# Side-chain swaps in a minibinder against an ArsR-type protein

The target was an HTH arsR-type domain-containing protein from Saccharothrix.

Target sequence: MALSGAAASSVKVFAALGHPVRMAVVAHLLQVGPRAAVHLQQAAGLTSPGRLYHHLNVLLDSGVVERGFRGTYRLRPEPAAVRALIEAVAPIVGVPPVVDVGPVVDVAPVDR

Starting minibinder: SEEDDRWVLIEISAFKKEDGVLYQIQSGYMEVKRKDAKEIISDLVEAYVEDFGLKDENYIIFVEVYFLEDGKPKDLEYELVANNLDDN

Predicted structure:
């Protein structure tokens, strides 16, 4: 079975998602919606803002992420589609449990 | 100062040079506060060299910084070039 033009486009998406930092950024955006770069840096556990922007450029080039209001970033595809992709791929690639990456939301959220 | 709180656009383009030909590896841009720009550029160039395996390659990275007005780049503030090309 041959994979056509969709396979070529998929290569960039899979390459972009094939990195722990970029997966953490995407997972955070799935969880909380659009975020400024500083918050994505914190969510990904990076101490270097330049490293964050490097990874954001990879995600932007793939089409997984797009720019929002000044300095903010969001998922370009529907969040449900991104979530479904990650859930479908996780057992295939053997992603280990993330036990040390807790939620970044408040202990007692009062608003959504 | 008020200039330091202004927004700037950083444009970056990275190339590898092989046999006299430049191959583009990556490009990107980001909008940041002017006061943070130089540190971000330094970190970004370092990350590009490291993550694209350029330490042992002939590379050149161009960076341009523009002031933003109404969300659009207007005036070039400065540019930087980072490379490891030998010219003896």
């Amino acid at each position: 079975m041959a994979l056509s033009g969709a396979a070529a486009s998929s290569v960039k998406v899979f390459a972009a998602l094939g990195h722990p930092v970029r997966m953490a950024v995407v997972a955070h955006l799935l969880q909380v919606g659009p975020r400024a770069a500083v918050h994505l840096q914190q969510a990904a556990g990076l101490t270097s803002p330049g490293r964050l922007y490097h990874h954001l450029n990879v995600l932007l080039d793939s089409g997984v992420v797009e720019r929002g209001f000044r300095g903010t970033y969001r998922l370009r595809p529907e969040p449900a589609a991104v979530r479904a992709l990650i859930e479908a791929v996780a057992p295939i690639v053997g992603v280990p449990p993330v036990v040390d990456v807790g939620p970044v939301v408040d202990v007692a959220p009062v608003d959504r | 100062s008020e200039e330091d709180d202004r927004w700037v656009l950083i444009e970056i383009s990275a190339f590898k040079k092989e046999d006299g030909v430049l191959y583009q590896i990556q490009s990107g841009y980001m909008e940041v506060k002017r006061k943070d720009a130089k540190e971000i550029i330094s970190d970004l160039v370092e990350a590009y060299v490291e993550d694209f395996g350029l330490k042992d390659e002939n590379y050149i990275i161009f960076v341009e910084v523009y002031f933003l007005e109404d969300g659009k780049p207007k005036d070039l503030e400065y540019e930087l070039v980072a490379n490891n090309l030998d010219d003896n």

Every structure and outcome described here came from computed predictions, and none was measured.

## Round 1: D43E

The binder's Asp43, in helix 1, hydrogen-bonded to the target's Ser48 and rested against Gly50. With D43E the modelled interface improved, and the variant became the incumbent, the design on which further swaps were made. Glu43 kept both contacts, packed against Ser48 and added a hydrogen bond to the Gly50 backbone. Its extra methylene probably brought the carboxylate within better reach of these partners.

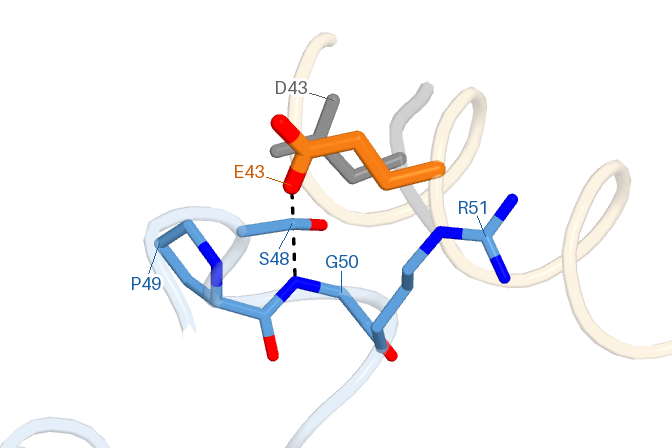
D43E, with the old side chain in gray, the new one in orange and the target's Ser48, Pro49, Gly50 and Arg51 in blue. In every panel, a dashed line is a polar contact in that particular model; the text follows the consensus of the predictions, so the two can differ.

## Round 2: D4E

D4E lengthened Asp4, a binder loop residue with no steady target contact. The variant scored level with the incumbent and was not kept. Glu4 found no lasting partner either, suggesting that extra reach offered little here.

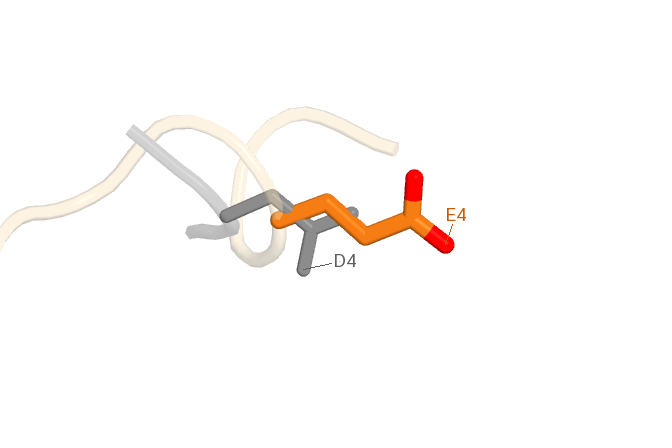
D4E, with no target residue near enough to be drawn.

## Round 3: E43L

E43L put leucine in place of the binder's Glu43, which hydrogen-bonded from helix 1 to the target's Ser48 and Gly50. The variant scored far below the incumbent, so glutamate stayed. The binder could no longer be placed confidently on the target. Leucine's side chain cannot form hydrogen bonds, so the swap probably removed a polar anchor that both acids had supplied.

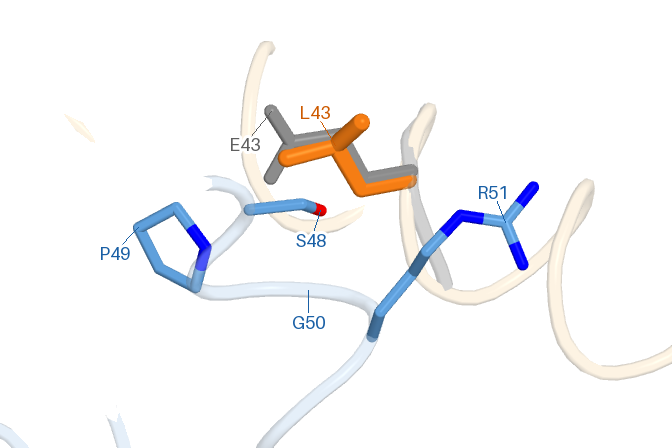
E43L laid onto the earlier design's pose, beside the target's Ser48, Pro49, Gly50 and Arg51.

## Round 4: A47Q

Ala47, one turn along the binder's helix 1, sat against the target's Arg51 and His54. A47Q was predicted to destabilize the complex severely and was discarded. No reliable bound arrangement emerged. A plausible explanation was that a space suited to a methyl group could not hold glutamine's longer, polar side chain.

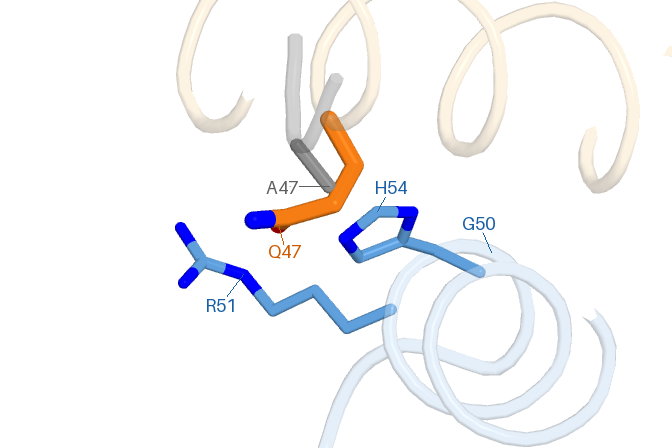
A47Q beside the target's Gly50, Arg51 and His54.

## Round 5: I12V

I12V trimmed the binder's Ile12, in strand 1, which only grazed the target's Asn57. The modelled interface was essentially unchanged, and the incumbent stood. Val12 brushed Asn57 just as lightly, so the missing methyl group had probably contributed little.

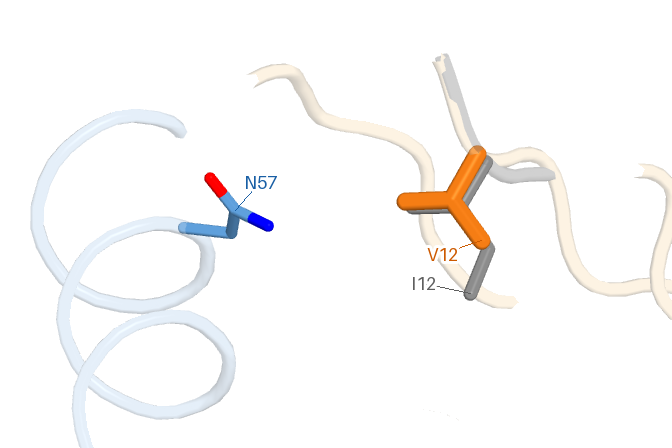
I12V near the target's Asn57.

## Round 6: G28S

Gly28, in the binder's strand 2, made marginal contact with the target's Asn57. G28S scored about the same as the incumbent and was not adopted.

Ser28 packed against Asn57 and hydrogen-bonded to both it and the target's Arg67. The binder's Gln26 and Phe52 also gained packing against the target's Asn57 and Val58, respectively. However, binder Trp7 lost contact with target Arg70, and binder Tyr29 lost a hydrogen bond to Arg67. The gains and losses may have cancelled.

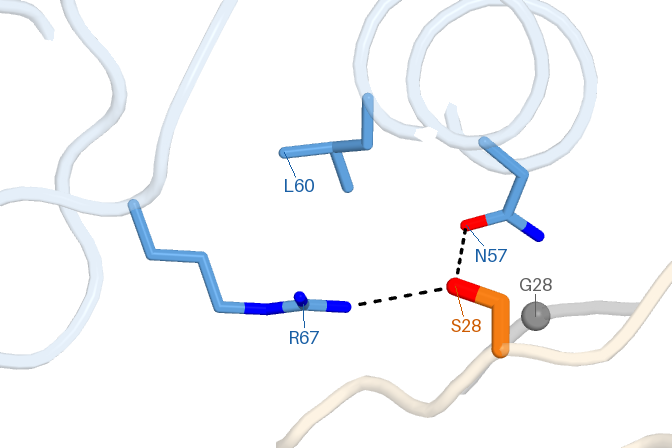
G28S with the target's Asn57, Leu60 and Arg67.

## Round 7: D51G

D51G removed the side chain of Asp51, in the binder's helix 1, which lay against the target's His54 and hydrogen-bonded to it. The variant was expected to be a much weaker binder and was dropped. Its position on the target was uncertain. Losing the carboxylate probably mattered, and glycine's flexibility may also have loosened the helix.

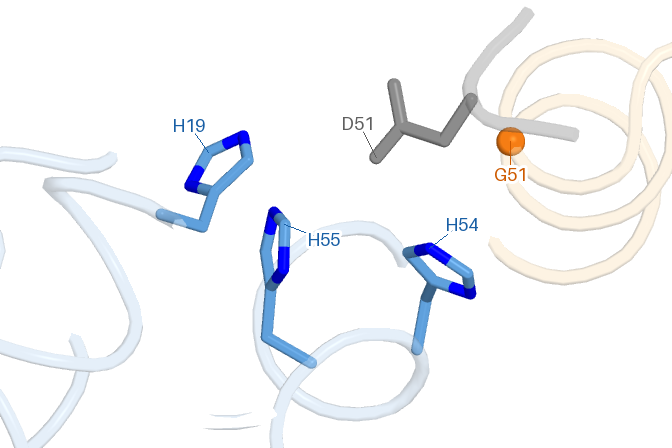
D51G near the target's His19, His54 and His55.

## Round 8: D51E

D51E extended the same binder aspartate, the partner of target His54, by one methylene. This swap was predicted to stabilize the complex and joined D43E in the incumbent. Glu51 preserved the packing and hydrogen bond with His54 and formed a salt bridge to the target's Arg22, although binder Trp7 lost its contact with target Arg70. The longer acid apparently reached a positive charge without giving up its original partner.

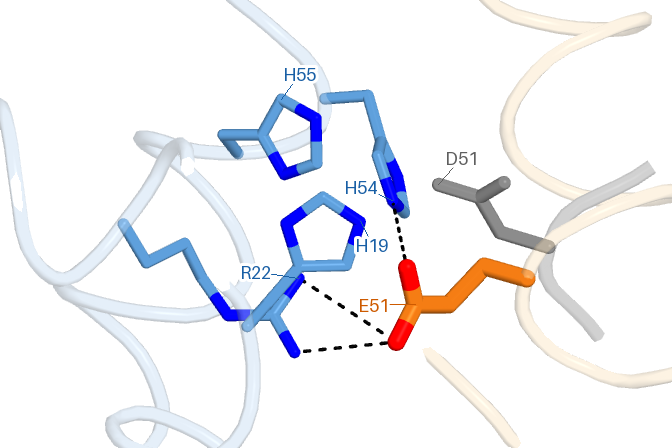
D51E with the target's His19, Arg22, His54 and His55.

## Round 9: Q26E

In the incumbent, Gln26 of strand 2 packed against the target's Asn57 and Val58. Q26E turned its amide into a carboxylate. The modelled interface deteriorated, and glutamine was retained. Glu26 made only glancing contact with those two residues. The new charge may have been costly to shield from water, or repelled by the target's nearby Asp61.

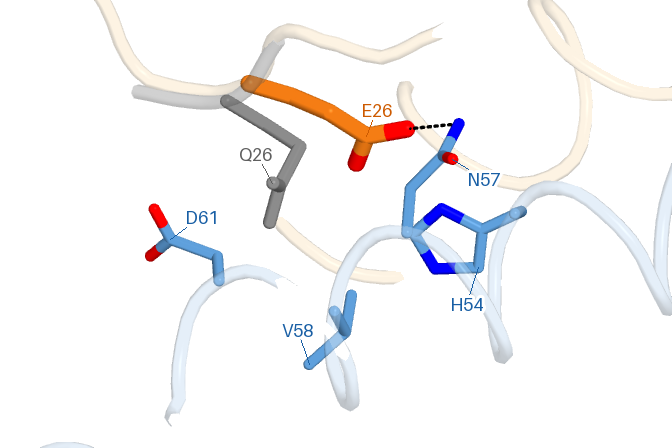
Q26E beside the target's His54, Asn57, Val58 and Asp61.

## Round 10: L44W

L44W enlarged Leu44, in the binder's helix 1, which leaned on the target's His54. The variant scored below the incumbent and was set aside. Trp44 touched both His54 and Asn57 on the target, but the binder's Tyr48 lost its hydrogen bond to Asn57. The bulky indole may have gained contact at a neighbor's expense.

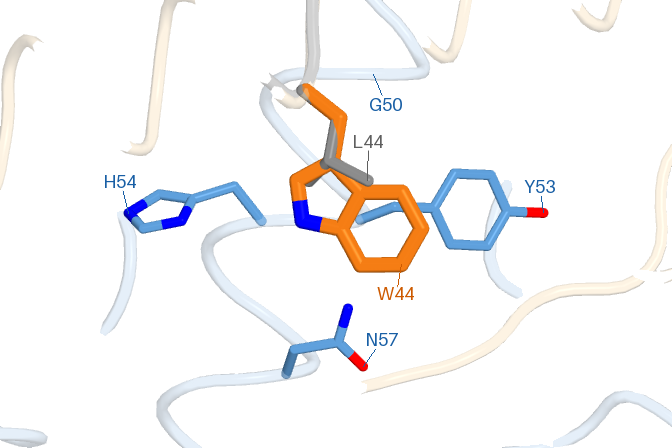
L44W with the target's Gly50, Tyr53, His54 and Asn57.

## Round 11: K72E

K72E reversed the charge of Lys72, in the binder's strand 4, which had no persistent target partner. Predicted binding hardly changed, and lysine stayed. Glu72 also made no steady contact, so the site was probably too remote for its charge to matter.

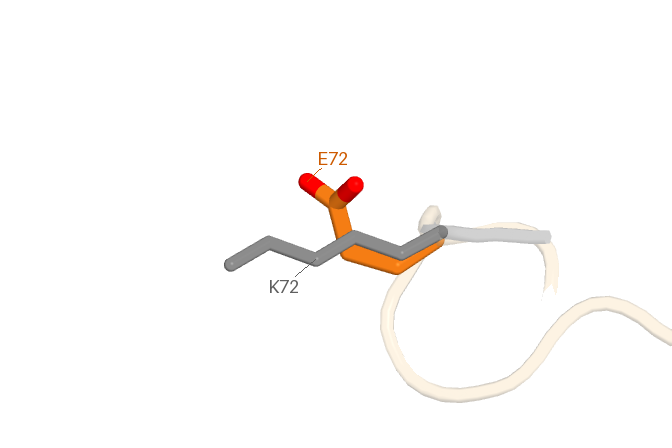
K72E, with no target residue close enough to appear.

## Round 12: E51Q

The binder's Glu51, in helix 1, formed a salt bridge with target Arg22 and both packed against and hydrogen-bonded to target His54. E51Q replaced it with a neutral amide of similar size. The modelled interface deteriorated sharply, and the swap was rejected. No convincing binding mode was found. Since the shorter aspartate had been tolerated, negative charge appeared more important here than length.

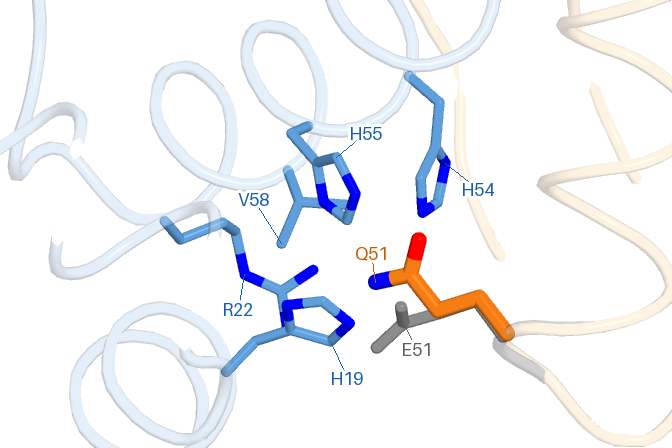
E51Q laid onto the earlier design's pose, with the target's His19, Arg22, His54, His55 and Val58.

## Round 13: R6Q

Arg6 lay in a binder loop without lasting target contact. R6Q scored on a par with the incumbent and was not carried forward. Gln6 was equally unengaged, suggesting that the interface did not depend on this positive charge.

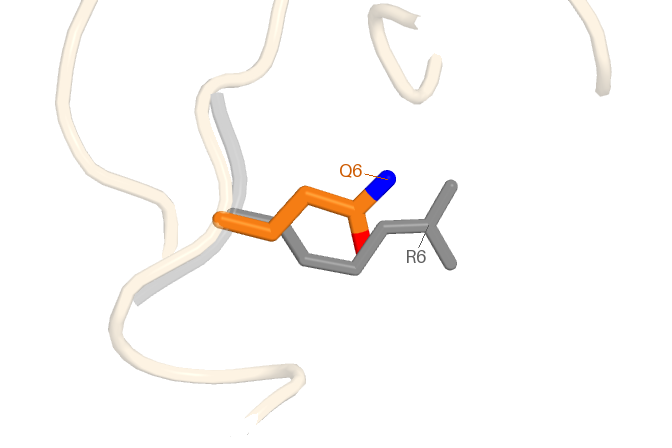
R6Q, with no target residue in drawing range.

## Round 14: Y48I

Tyr48, in the binder's helix 1, packed against the target's His54 and hydrogen-bonded to Asn57. Y48I substituted a smaller, nonpolar side chain. The modelled interface improved greatly, and the variant became the incumbent.

Ile48 itself scarcely touched His54. However, the binder's Gln26 gained hydrogen bonds to His54 and Asn57, and its Leu44 gained packing against target Gly50. The benefit therefore seemed indirect: removing the aromatic ring may have let these residues settle more closely onto the target.

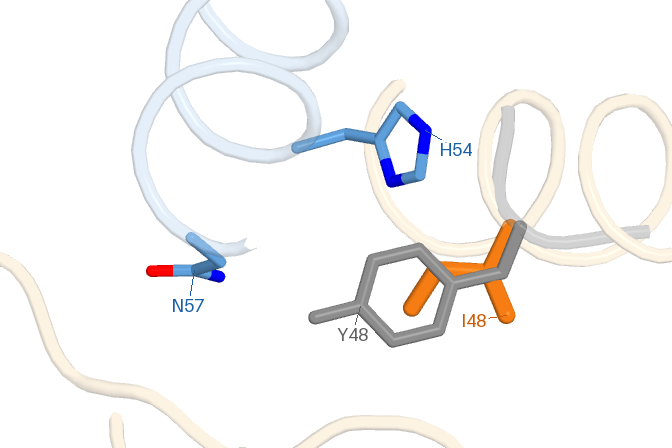
Y48I beside the target's His54 and Asn57.

## Round 15: L44W

L44W was made again in helix 1, now with Ile48 in the binder and with Leu44 touching the target's Gly50 and His54. The variant was expected to be a far weaker binder than the incumbent, so leucine remained.

Trp44 contacted the target's Gly50, Tyr53, His54 and Asn57, and binder Met30 gained contact with target Leu56. These additions did not explain the decline. Tryptophan's poor showing beside either Tyr48 or Ile48 suggested that its size or shape fitted badly.

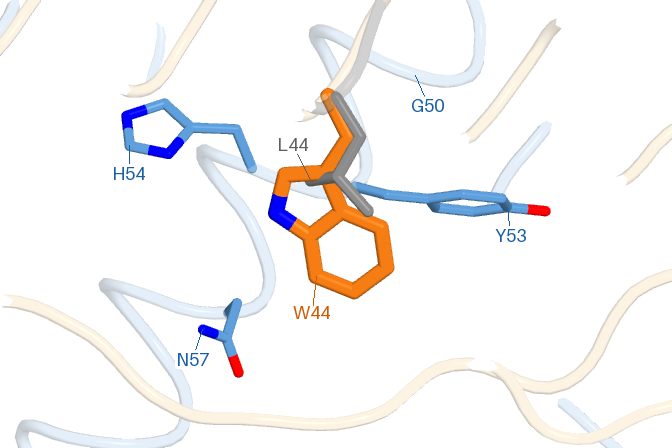
L44W among the target's Gly50, Tyr53, His54 and Asn57.

## Round 16: E51Q

E51Q was also repeated in the Ile48 binder, where Glu51 of helix 1 still engaged the target's Arg22 and His54. The swap was predicted to destabilize the complex greatly and was not kept. Once more, no dependable placement emerged. The gains from Y48I apparently could not make up for the missing charge.

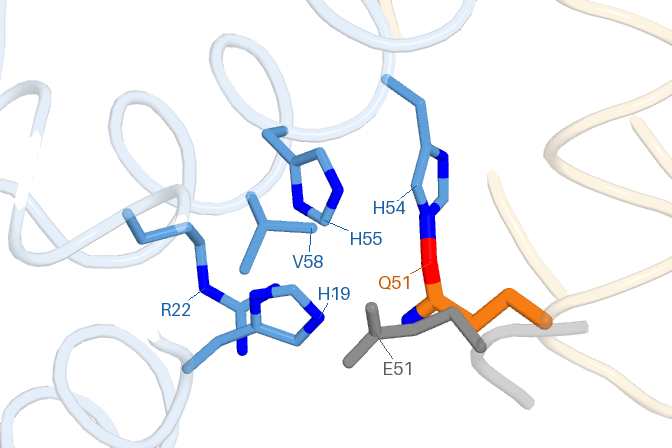
E51Q near the target's His19, Arg22, His54, His55 and Val58.

## The resulting design

The best design overall carried D43E, Y48I and D51E, all in helix 1. It scored far above the starting minibinder, and its interface was predicted with confidence.

Final sequence: SEEDDRWVLIEISAFKKEDGVLYQIQSGYMEVKRKDAKEIISELVEAIVEEFGLKDENYIIFVEVYFLEDGKPKDLEYELVANNLDDN

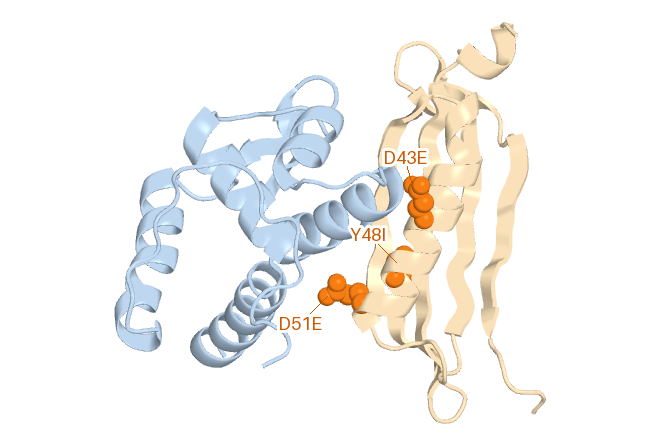
The whole final complex, with the target in pale blue, the binder in pale orange and the side chains changed by D43E, Y48I and D51E as orange spheres.

## What this target wants from a binder

The predictions favored a binder helix with well-placed acids: Glu43 hydrogen-bonding to the target's Ser48 and Gly50, and Glu51 engaging its Arg22 and His54. Glutamate scored above aspartate at both positions. They also favored modest nonpolar side chains between the acids, with Leu44 against target Gly50 and His54, Ala47 against target Arg51 and His54, and isoleucine rather than tyrosine at binder position 48. From strand 2, neutral Gln26 supplied hydrogen bonds to the target's His54 and Asn57.

Other modelled contacts were never probed by a swap. The binder's Glu50 formed a salt bridge with target Arg51, and its Tyr29 hydrogen-bonded to and packed against target Arg67. Its hydrophobic Met30, Val32 and Ile40 gathered around target Tyr53, with Ile40 also touching target Pro49.

The predictions disfavored removing the charge at binder position 51, placing leucine at 43, introducing an acid at 26, and adding bulk with tryptophan at 44 or glutamine at 47. Swaps away from the interface made little difference. Overall, they favored charge and fit around the target's His54 and Gly50 over simply adding contacts.